How does a small helical protein grip a surface made largely of β-strands, where nonpolar side chains lie among charges and backbone polar groups? Burying the former sheds water profitably, but burying the latter is costly unless they find new partners. The target is a thioesterase domain-containing protein from Pseudomonadota, possibly just one domain of it.

Target sequence: MERTMYPGDIRDPNWEKSAREIFQAQGLMAYLGIELQALRPGYAMLVAPYRPELSQQAGFFHGGVMATLVDNSGGIASGTLKAADQDVLAAEFKINLLRPGIGERLVAEAQVVRPGRTLTVARMEVFAETDGKRTLCAIGQGTYAYVDRA

Starting minibinder, 91 residues: GVVDVENLTFKEVLDKVDEVLEAYRNGEISDEELKEALEELVEAAKEIEEYKEVVEILRKNAKKALEESDDAEEIYMYMKHLVLYVRAKLR

In silico complex, binder last:
């Protein structure tokens, strides 16, 4: 499936470095073992390898891990389109848990669907993956706000 | 404007912004009344001497949203989260 490209929407020529630094600065991602797997303008892919510490009571990935992936993948994807001196913050996001997160890892993909000067909307999908086979286990949509730093 | 702008503290400005946003959400004021009230509060904040760096974050970003958007719902959503951002900076 082809992804939407936003080549004319880049406002910071250093967008990739900035987005990777923002991801790396987040202690929660490091704590959960979440990895930034891919970046393009308006797009991010995050991966969470399974660990027992990430489980819910039946041993599947906890829904909160999927919610974290939805929130942060949307924020990182939206952040690729920010100006250099802006912060990005989540204004809201929604998640629908569709199937249990059963797999060796979770893969989250976020795609900006409506870029904006102050607000950006992104759509997210989370897959559980084993031996390269993916099963859709959650979907999300989020709104992210840009704020100029002082 | 009917807002009394004399001697407002920054906390009072933020509280009034929250009140205006709530009134808009509840359907108590119109799109135009929302924009006008926010413009007045942003201008009133100009006189505040405390927390100048944070006051200017509020003023700069609020003015930008008001100038760049014609959509009151978009302005409402942005301002709601701008206030949260600004309050966090005060801690």
């Amino acid at each position: 499936m082809e992804r939407t490209m936003y080549p004319g929407d880049i406002r910071d020529p250093n967008w990739e470095k900035s987005a990777r630094e923002i991801f790396q600065a987040q202690g929660l991602m490091a704590y959960l073992g979440i990895e930034l797997q891919a970046l393009r303008p308006g797009y991010a892919m995050l991966v969470a390898p399974y660990r027992p510490e990430l489980s819910q009571q039946a041993g599947f990935f906890h829904g909160g891990v999927m919610a974290t992936l939805v929130d942060n993948s949307g924020g990182i994807a939206s952040g690729t389109l920010k100006a250099a001196d802006q912060d990005v913050l989540a204004a809201e996001f929604k998640i629908n848990l569709l199937r249990p997160g059963i797999g060796e890892r979770l893969v989250a993909e976020a795609q900006v669907v409506r870029p904006g000067r102050t607000l950006t909307v992104a759509r997210m999908e989370v897959f559980a993956e084993t031996d390269g086979k993916r099963t859709l286990c959650a979907i999300g949509q989020g709104t992210y706000a840009y704020v100029d730093r002082a | 404007g009917v807002v009394d702008v004399e001697n407002l503290t920054f906390k009072e400005v933020l509280d009034k912004v929250d009140e205006v946003l709530e009134a808009y959400r509840n359907g108590e004021i119109s799109d135009e009344e929302l924009k006008e009230a926010l413009e007045e509060l942003v201008e009133a904040a100009k006189e505040i001497e405390e927390y100048k760096e944070v006051v200017e974050i509020l003023r700069k970003n609020a003015k930008k949203a008001l100038e760049e958007s014609d959509d009151a719902e978009e302005i409402y959503m942005y301002m709601k989260h701008l206030v949260l951002y600004v309050r966090a900076k005060l801690r």

Every structure and effect on binding here is computed, not measured. Mutations are made in the binder and judged against the baseline, the best design so far.

## Trial 1: E74Y

Problem: The starting binder has no reliable placement, so its Glu74, in helix 4, has no assignable contacts. What does an aromatic ring do here?

Solution: Predicted affinity falls. The placement remains uncertain, leaving no contacts to explain why.

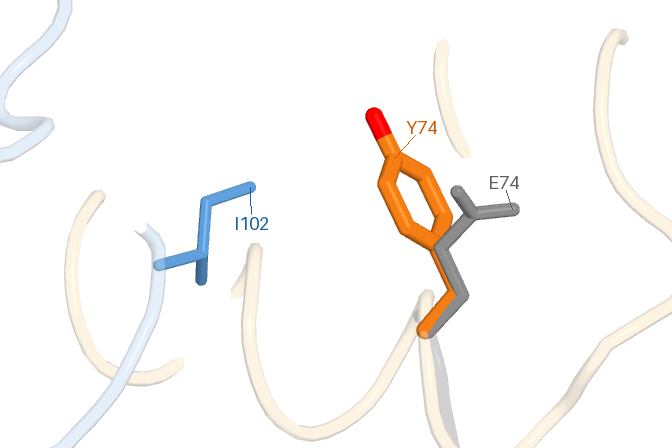
E74Y near target Ile102, with the old binder overlaid on the new pose, the old side chain gray, the new orange and the target blue. Only one of the repeated predictions is pictured each time, with dashes for its possible hydrogen bonds; the text goes by what most predictions agree on, which may be fewer bonds.

## Trial 2: K64W, A65I, M77P

Problem: Still without defined contacts, what if helix 3 gains tryptophan and isoleucine while helix 4 takes proline?

Solution: The set is computed to be unfavorable. Proline may disrupt its helix, but its effect is not isolated.

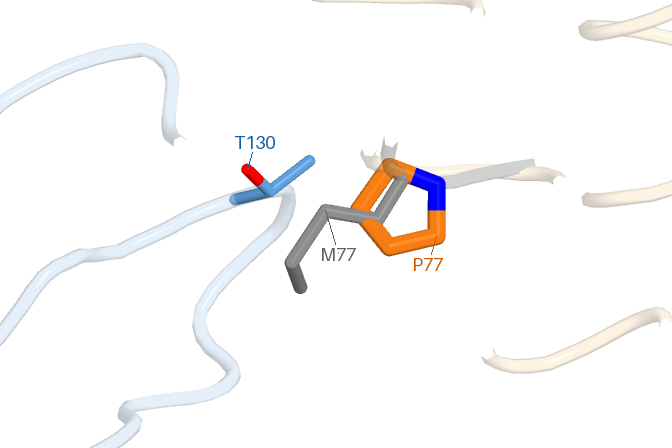
M77P near target Thr130, with the old binder overlaid on the new pose.

## Trial 3: I57E

Problem: Binder Ile57, in helix 3, has no established partner. How does a negative charge fare there?

Solution: It brings a predicted loss. With neither version reliably docked, the cause is unclear.

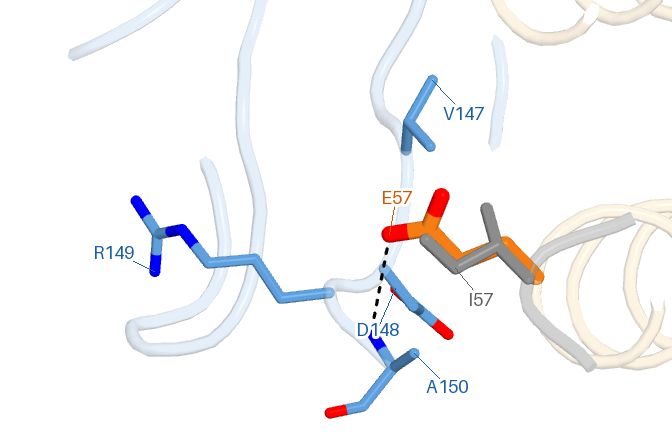
I57E with target Val147, Asp148, Arg149 and Ala150.

## Trial 4: G1S

Problem: The binder begins with a loop glycine, also without known contacts. Does serine make a difference?

Solution: Predicted affinity is essentially unchanged, and the serine finds no lasting target partner. The starting design remains the baseline.

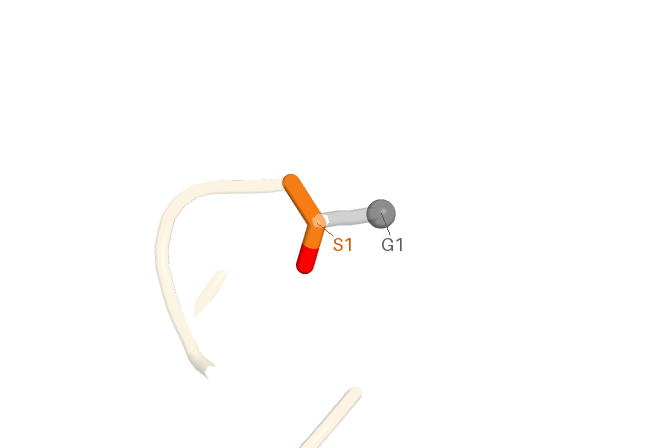
G1S, with no target residue near enough to draw.

## Trial 5: A65M, M77L, R91Q

Problem: Binder Ala65 in helix 3, Met77 in helix 4 and the terminal Arg91 all lack defined contacts. What follows from changing them together?

Solution: Predicted affinity rises, and this becomes the baseline. The binder now has a defined placement, with its Met65 against target Thr118 and its Leu77 against target Ala91, Glu92 and Thr143. Its Gln91 makes no consistent contact. Better nonpolar fit is plausible, though no single mutation can take the credit.

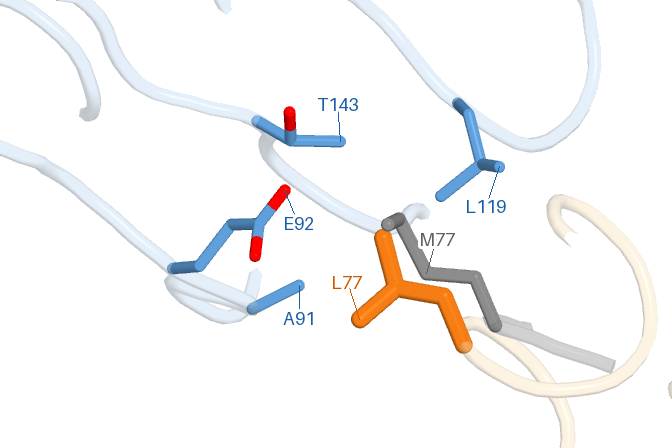
M77L with target Ala91, Glu92, Leu119 and Thr143.

## Trial 6: N61D, M65I, L77N

Problem: Binder Asn61, in helix 3, touches target Val147 and Asp148, hydrogen-bonding to the latter's backbone. What if it changes along with the newly placed Met65 and Leu77?

Solution: The modelled interaction gets much weaker, and the placement dissolves. Aspartate cannot donate a side-chain hydrogen bond, isoleucine branches differently from methionine, and asparagine is polar where leucine is not. Any of these could contribute.

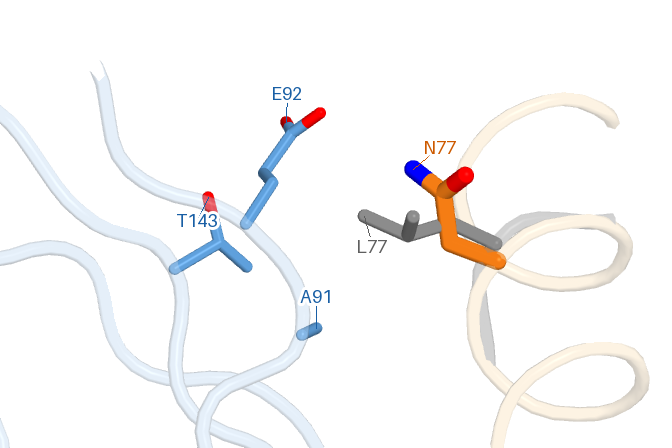
L77N overlaid on the earlier pose, with target Ala91, Glu92 and Thr143.

## Trial 7: Y78W

Problem: Binder Tyr78, in helix 4, lies against target Thr118, Leu119 and Ala145 and hydrogen-bonds to the backbone of target Tyr146. How does tryptophan compare?

Solution: The predicted loss is large, with no dependable docking left. The bigger ring lacks the hydroxyl and probably cannot reproduce both fit and bond.

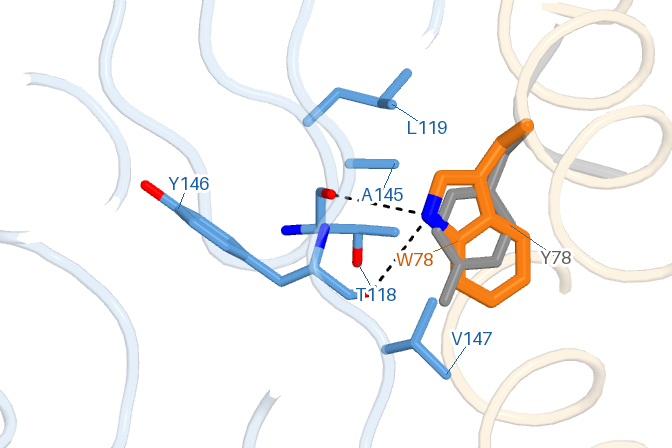
Y78W with target Thr118, Leu119, Ala145, Tyr146 and Val147.

## Trial 8: L66F

Problem: Binder Leu66, in helix 3, makes no sustained target contact. What does phenylalanine do in its place?

Solution: Predicted affinity rises sharply, and L66F joins the baseline. Phe66 does not engage the target either, so contacts do not explain the gain. It might steady the binder's own helices.

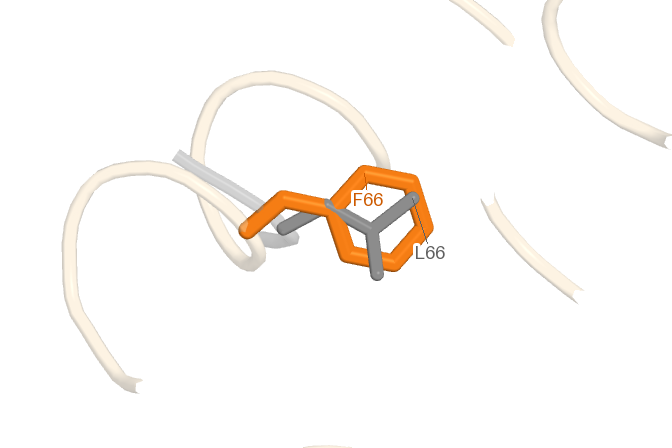
L66F, with no target residue within drawing range.

## Trial 9: R59Y

Problem: Binder Arg59, on the same helix, also lacks a regular target partner. What about tyrosine here?

Solution: The mutation is predicted to be harmful. Tyr59 gains no partner, and neighboring binder Lys60 loses its salt bridge to target Asp148, suggesting an indirect cost.

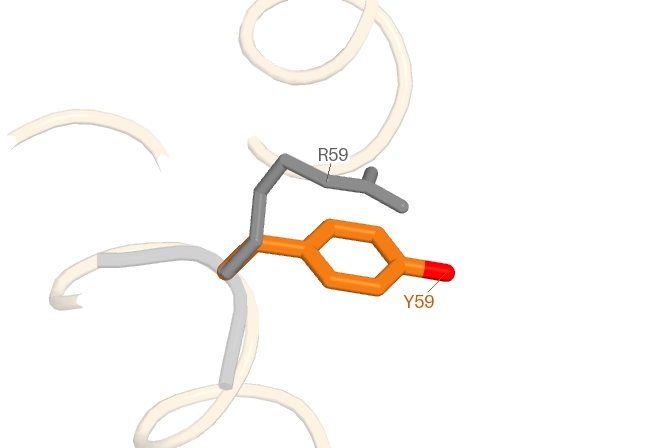
R59Y, with no target residue close enough to show.

## Trial 10: K64W

Problem: Binder Lys64, in helix 3, rests against target Arg117 and Thr118 and forms a salt bridge with target Asp148. What does tryptophan do as a lone mutation?

Solution: It is computed to be strongly unfavorable, and the docking becomes uncertain. Lost charge pairing and added bulk are both plausible causes.

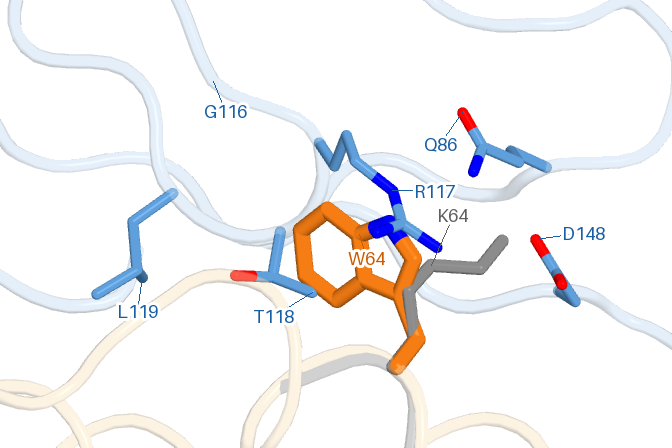
K64W overlaid on the earlier pose, with target Gln86, Gly116, Arg117, Thr118, Leu119 and Asp148.

## Trial 11: K60N, E68S, Y85R

Problem: In helix 3, binder Lys60 pairs with target Asp148 and hydrogen-bonds to the Ala150 backbone, while binder Glu68 bonds to the target's Arg117 and Thr118 backbone and Thr118 side chain. In helix 4, binder Tyr85 bonds to target Asp87 and touches Leu89 and Val147. What happens when all three change?

Solution: Predicted affinity falls steeply, and no clear placement survives. Shorter side chains at 60 and 68 may not reach their partners, and arginine may suit the nonpolar patch poorly. These effects cannot be separated.

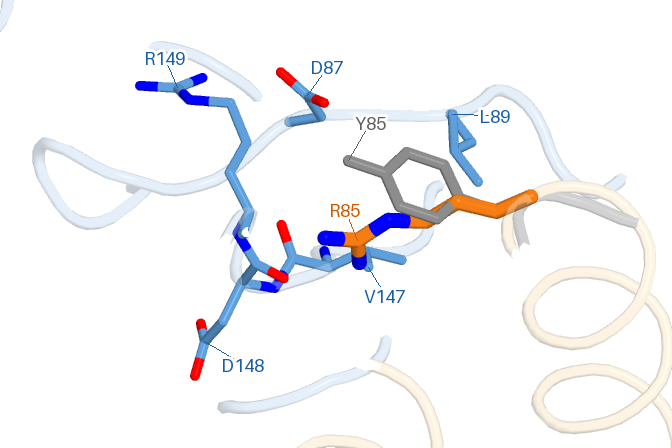
Y85R overlaid on the earlier pose, with target Asp87, Leu89, Val147, Asp148 and Arg149.

## Trial 12: N61A, K64R, E74D

Problem: Binder Asn61 and Lys64 both engage target Asp148, while binder Glu74 pairs with target Arg114 and touches Leu119. What comes of one truncation and two charge-preserving swaps?

Solution: A large predicted loss follows, with the binding geometry unresolved. Removing the amide could be enough, or the salt bridges may depend on side-chain length and shape.

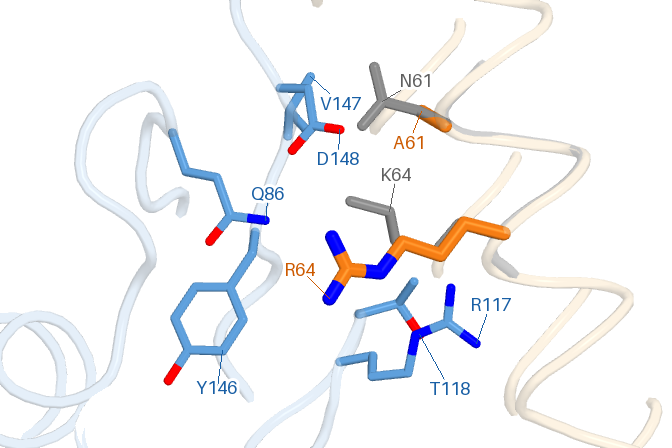
K64R and N61A overlaid on the earlier pose, with target Gln86, Arg117, Thr118, Tyr146, Val147 and Asp148.

## Trial 13: H81V

Problem: Binder His81, in helix 4, touches target Ala91 and hydrogen-bonds to its backbone. How does a small nonpolar side chain compare?

Solution: The modelled interaction gets stronger, and H81V enters the baseline. Val81 nestles among target Leu89, Ala91 and Ala145. Matching this nonpolar patch apparently outweighs the lost hydrogen bond.

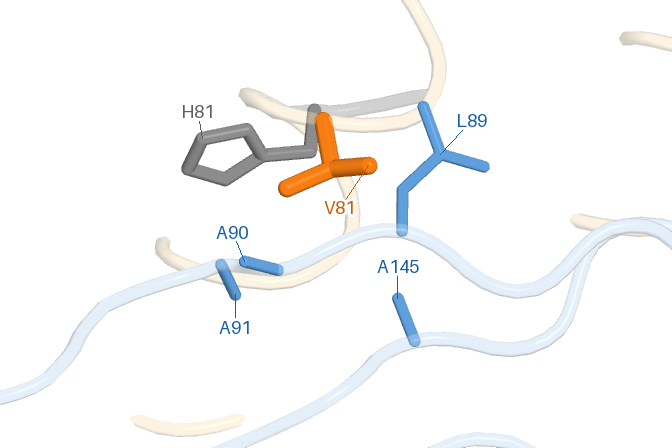
H81V with target Leu89, Ala90, Ala91 and Ala145.

## Trial 14: N61W

Problem: Binder Asn61 still meets target Val147 and the Asp148 backbone. What does a large aromatic side chain do here?

Solution: It is predicted to be very harmful, leaving no trustworthy placement. Variants carrying aspartate or alanine here also fare badly, albeit alongside other mutations, which fits a need for a compact, neutral amide.

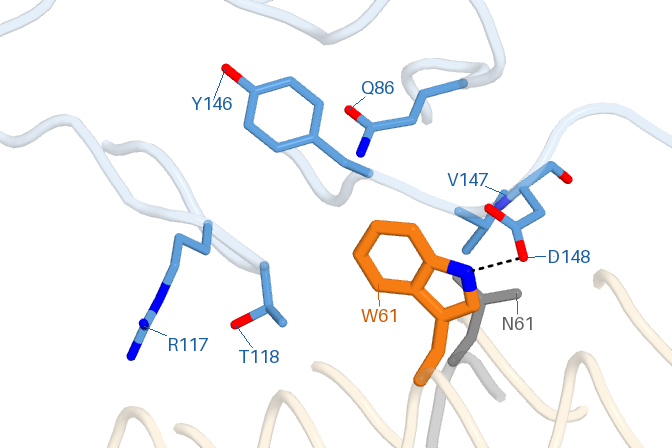
N61W with target Gln86, Arg117, Thr118, Tyr146, Val147 and Asp148.

## Trial 15: T9S

Problem: Binder Thr9 sits in a loop without persistent target contact. Does removing its methyl group matter?

Solution: The change is predicted to be harmless but is not kept. Ser9 likewise stays out of the interface, which probably explains the indifference.

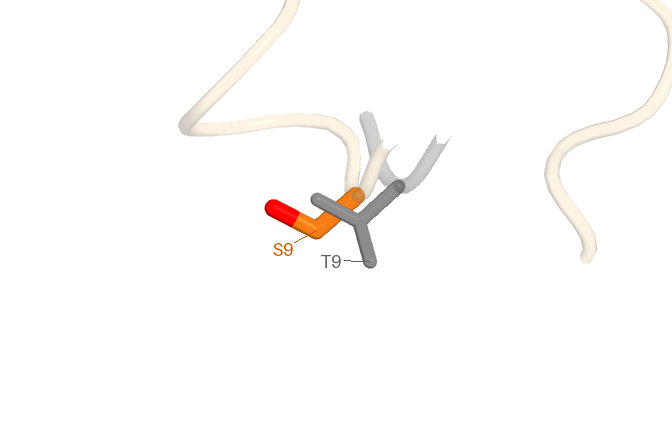
T9S, with no target residue near enough to draw.

## Trial 16: V13A

Problem: Binder Val13, in helix 1, has no stable target partner. What does trimming it to alanine do?

Solution: Predicted affinity holds about level, and the baseline stays. Ala13 has no partner either, and the fold seems to tolerate it.

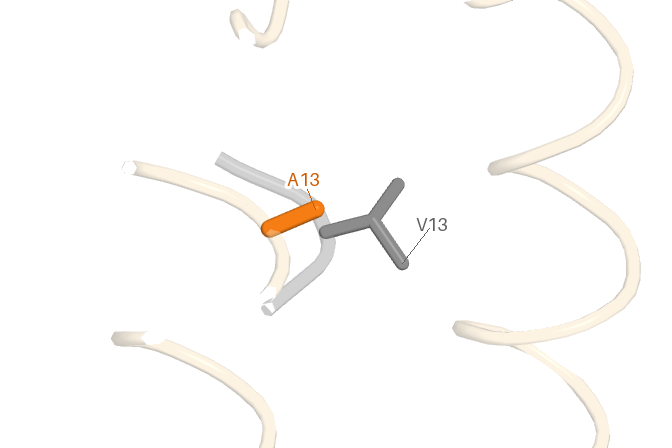
V13A, with no target residue close enough to show.

## What this target wants

The best design comes from trial 13 and carries A65M, L66F, M77L, H81V and R91Q. Its interface is confidently modelled, with a large predicted gain over the start.

Final sequence: GVVDVENLTFKEVLDKVDEVLEAYRNGEISDEELKEALEELVEAAKEIEEYKEVVEILRKNAKKMFEESDDAEEIYLYMKVLVLYVRAKLQ

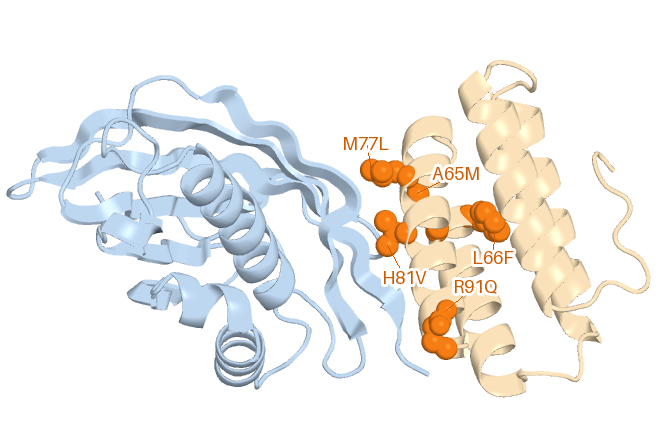
The final complex, with the target pale blue, the binder pale orange and side chains that differ from the start as orange spheres.

The predictions favor a binder whose helices 3 and 4 share the work. Helix 4 supplies most of the nonpolar surface: a small hydrophobic residue at 81 for target Leu89, Ala91 and Ala145, and leucines at 77 and 82 against target Glu92 and Val147, respectively. Its tyrosines at 78 and 85 combine packing with hydrogen bonds, and its Glu74 pairs with target Arg114.

Helix 3 supplies most of the polar contacts. Its Lys60 and Lys64 pair with target Asp148, whose backbone bonds to binder Asn61. Its Glu67 pairs with target Arg117, and its Glu68 bonds to that same loop. Binder Ile57 adds packing against target Arg149, and binder Met65 against target Thr118 and Leu119. Away from the interface, the predictions favor phenylalanine at 66 but disfavor tyrosine at 59. They argue against tryptophan at 61, 64 or 78, and against replacing several of the binder's polar contact residues at once.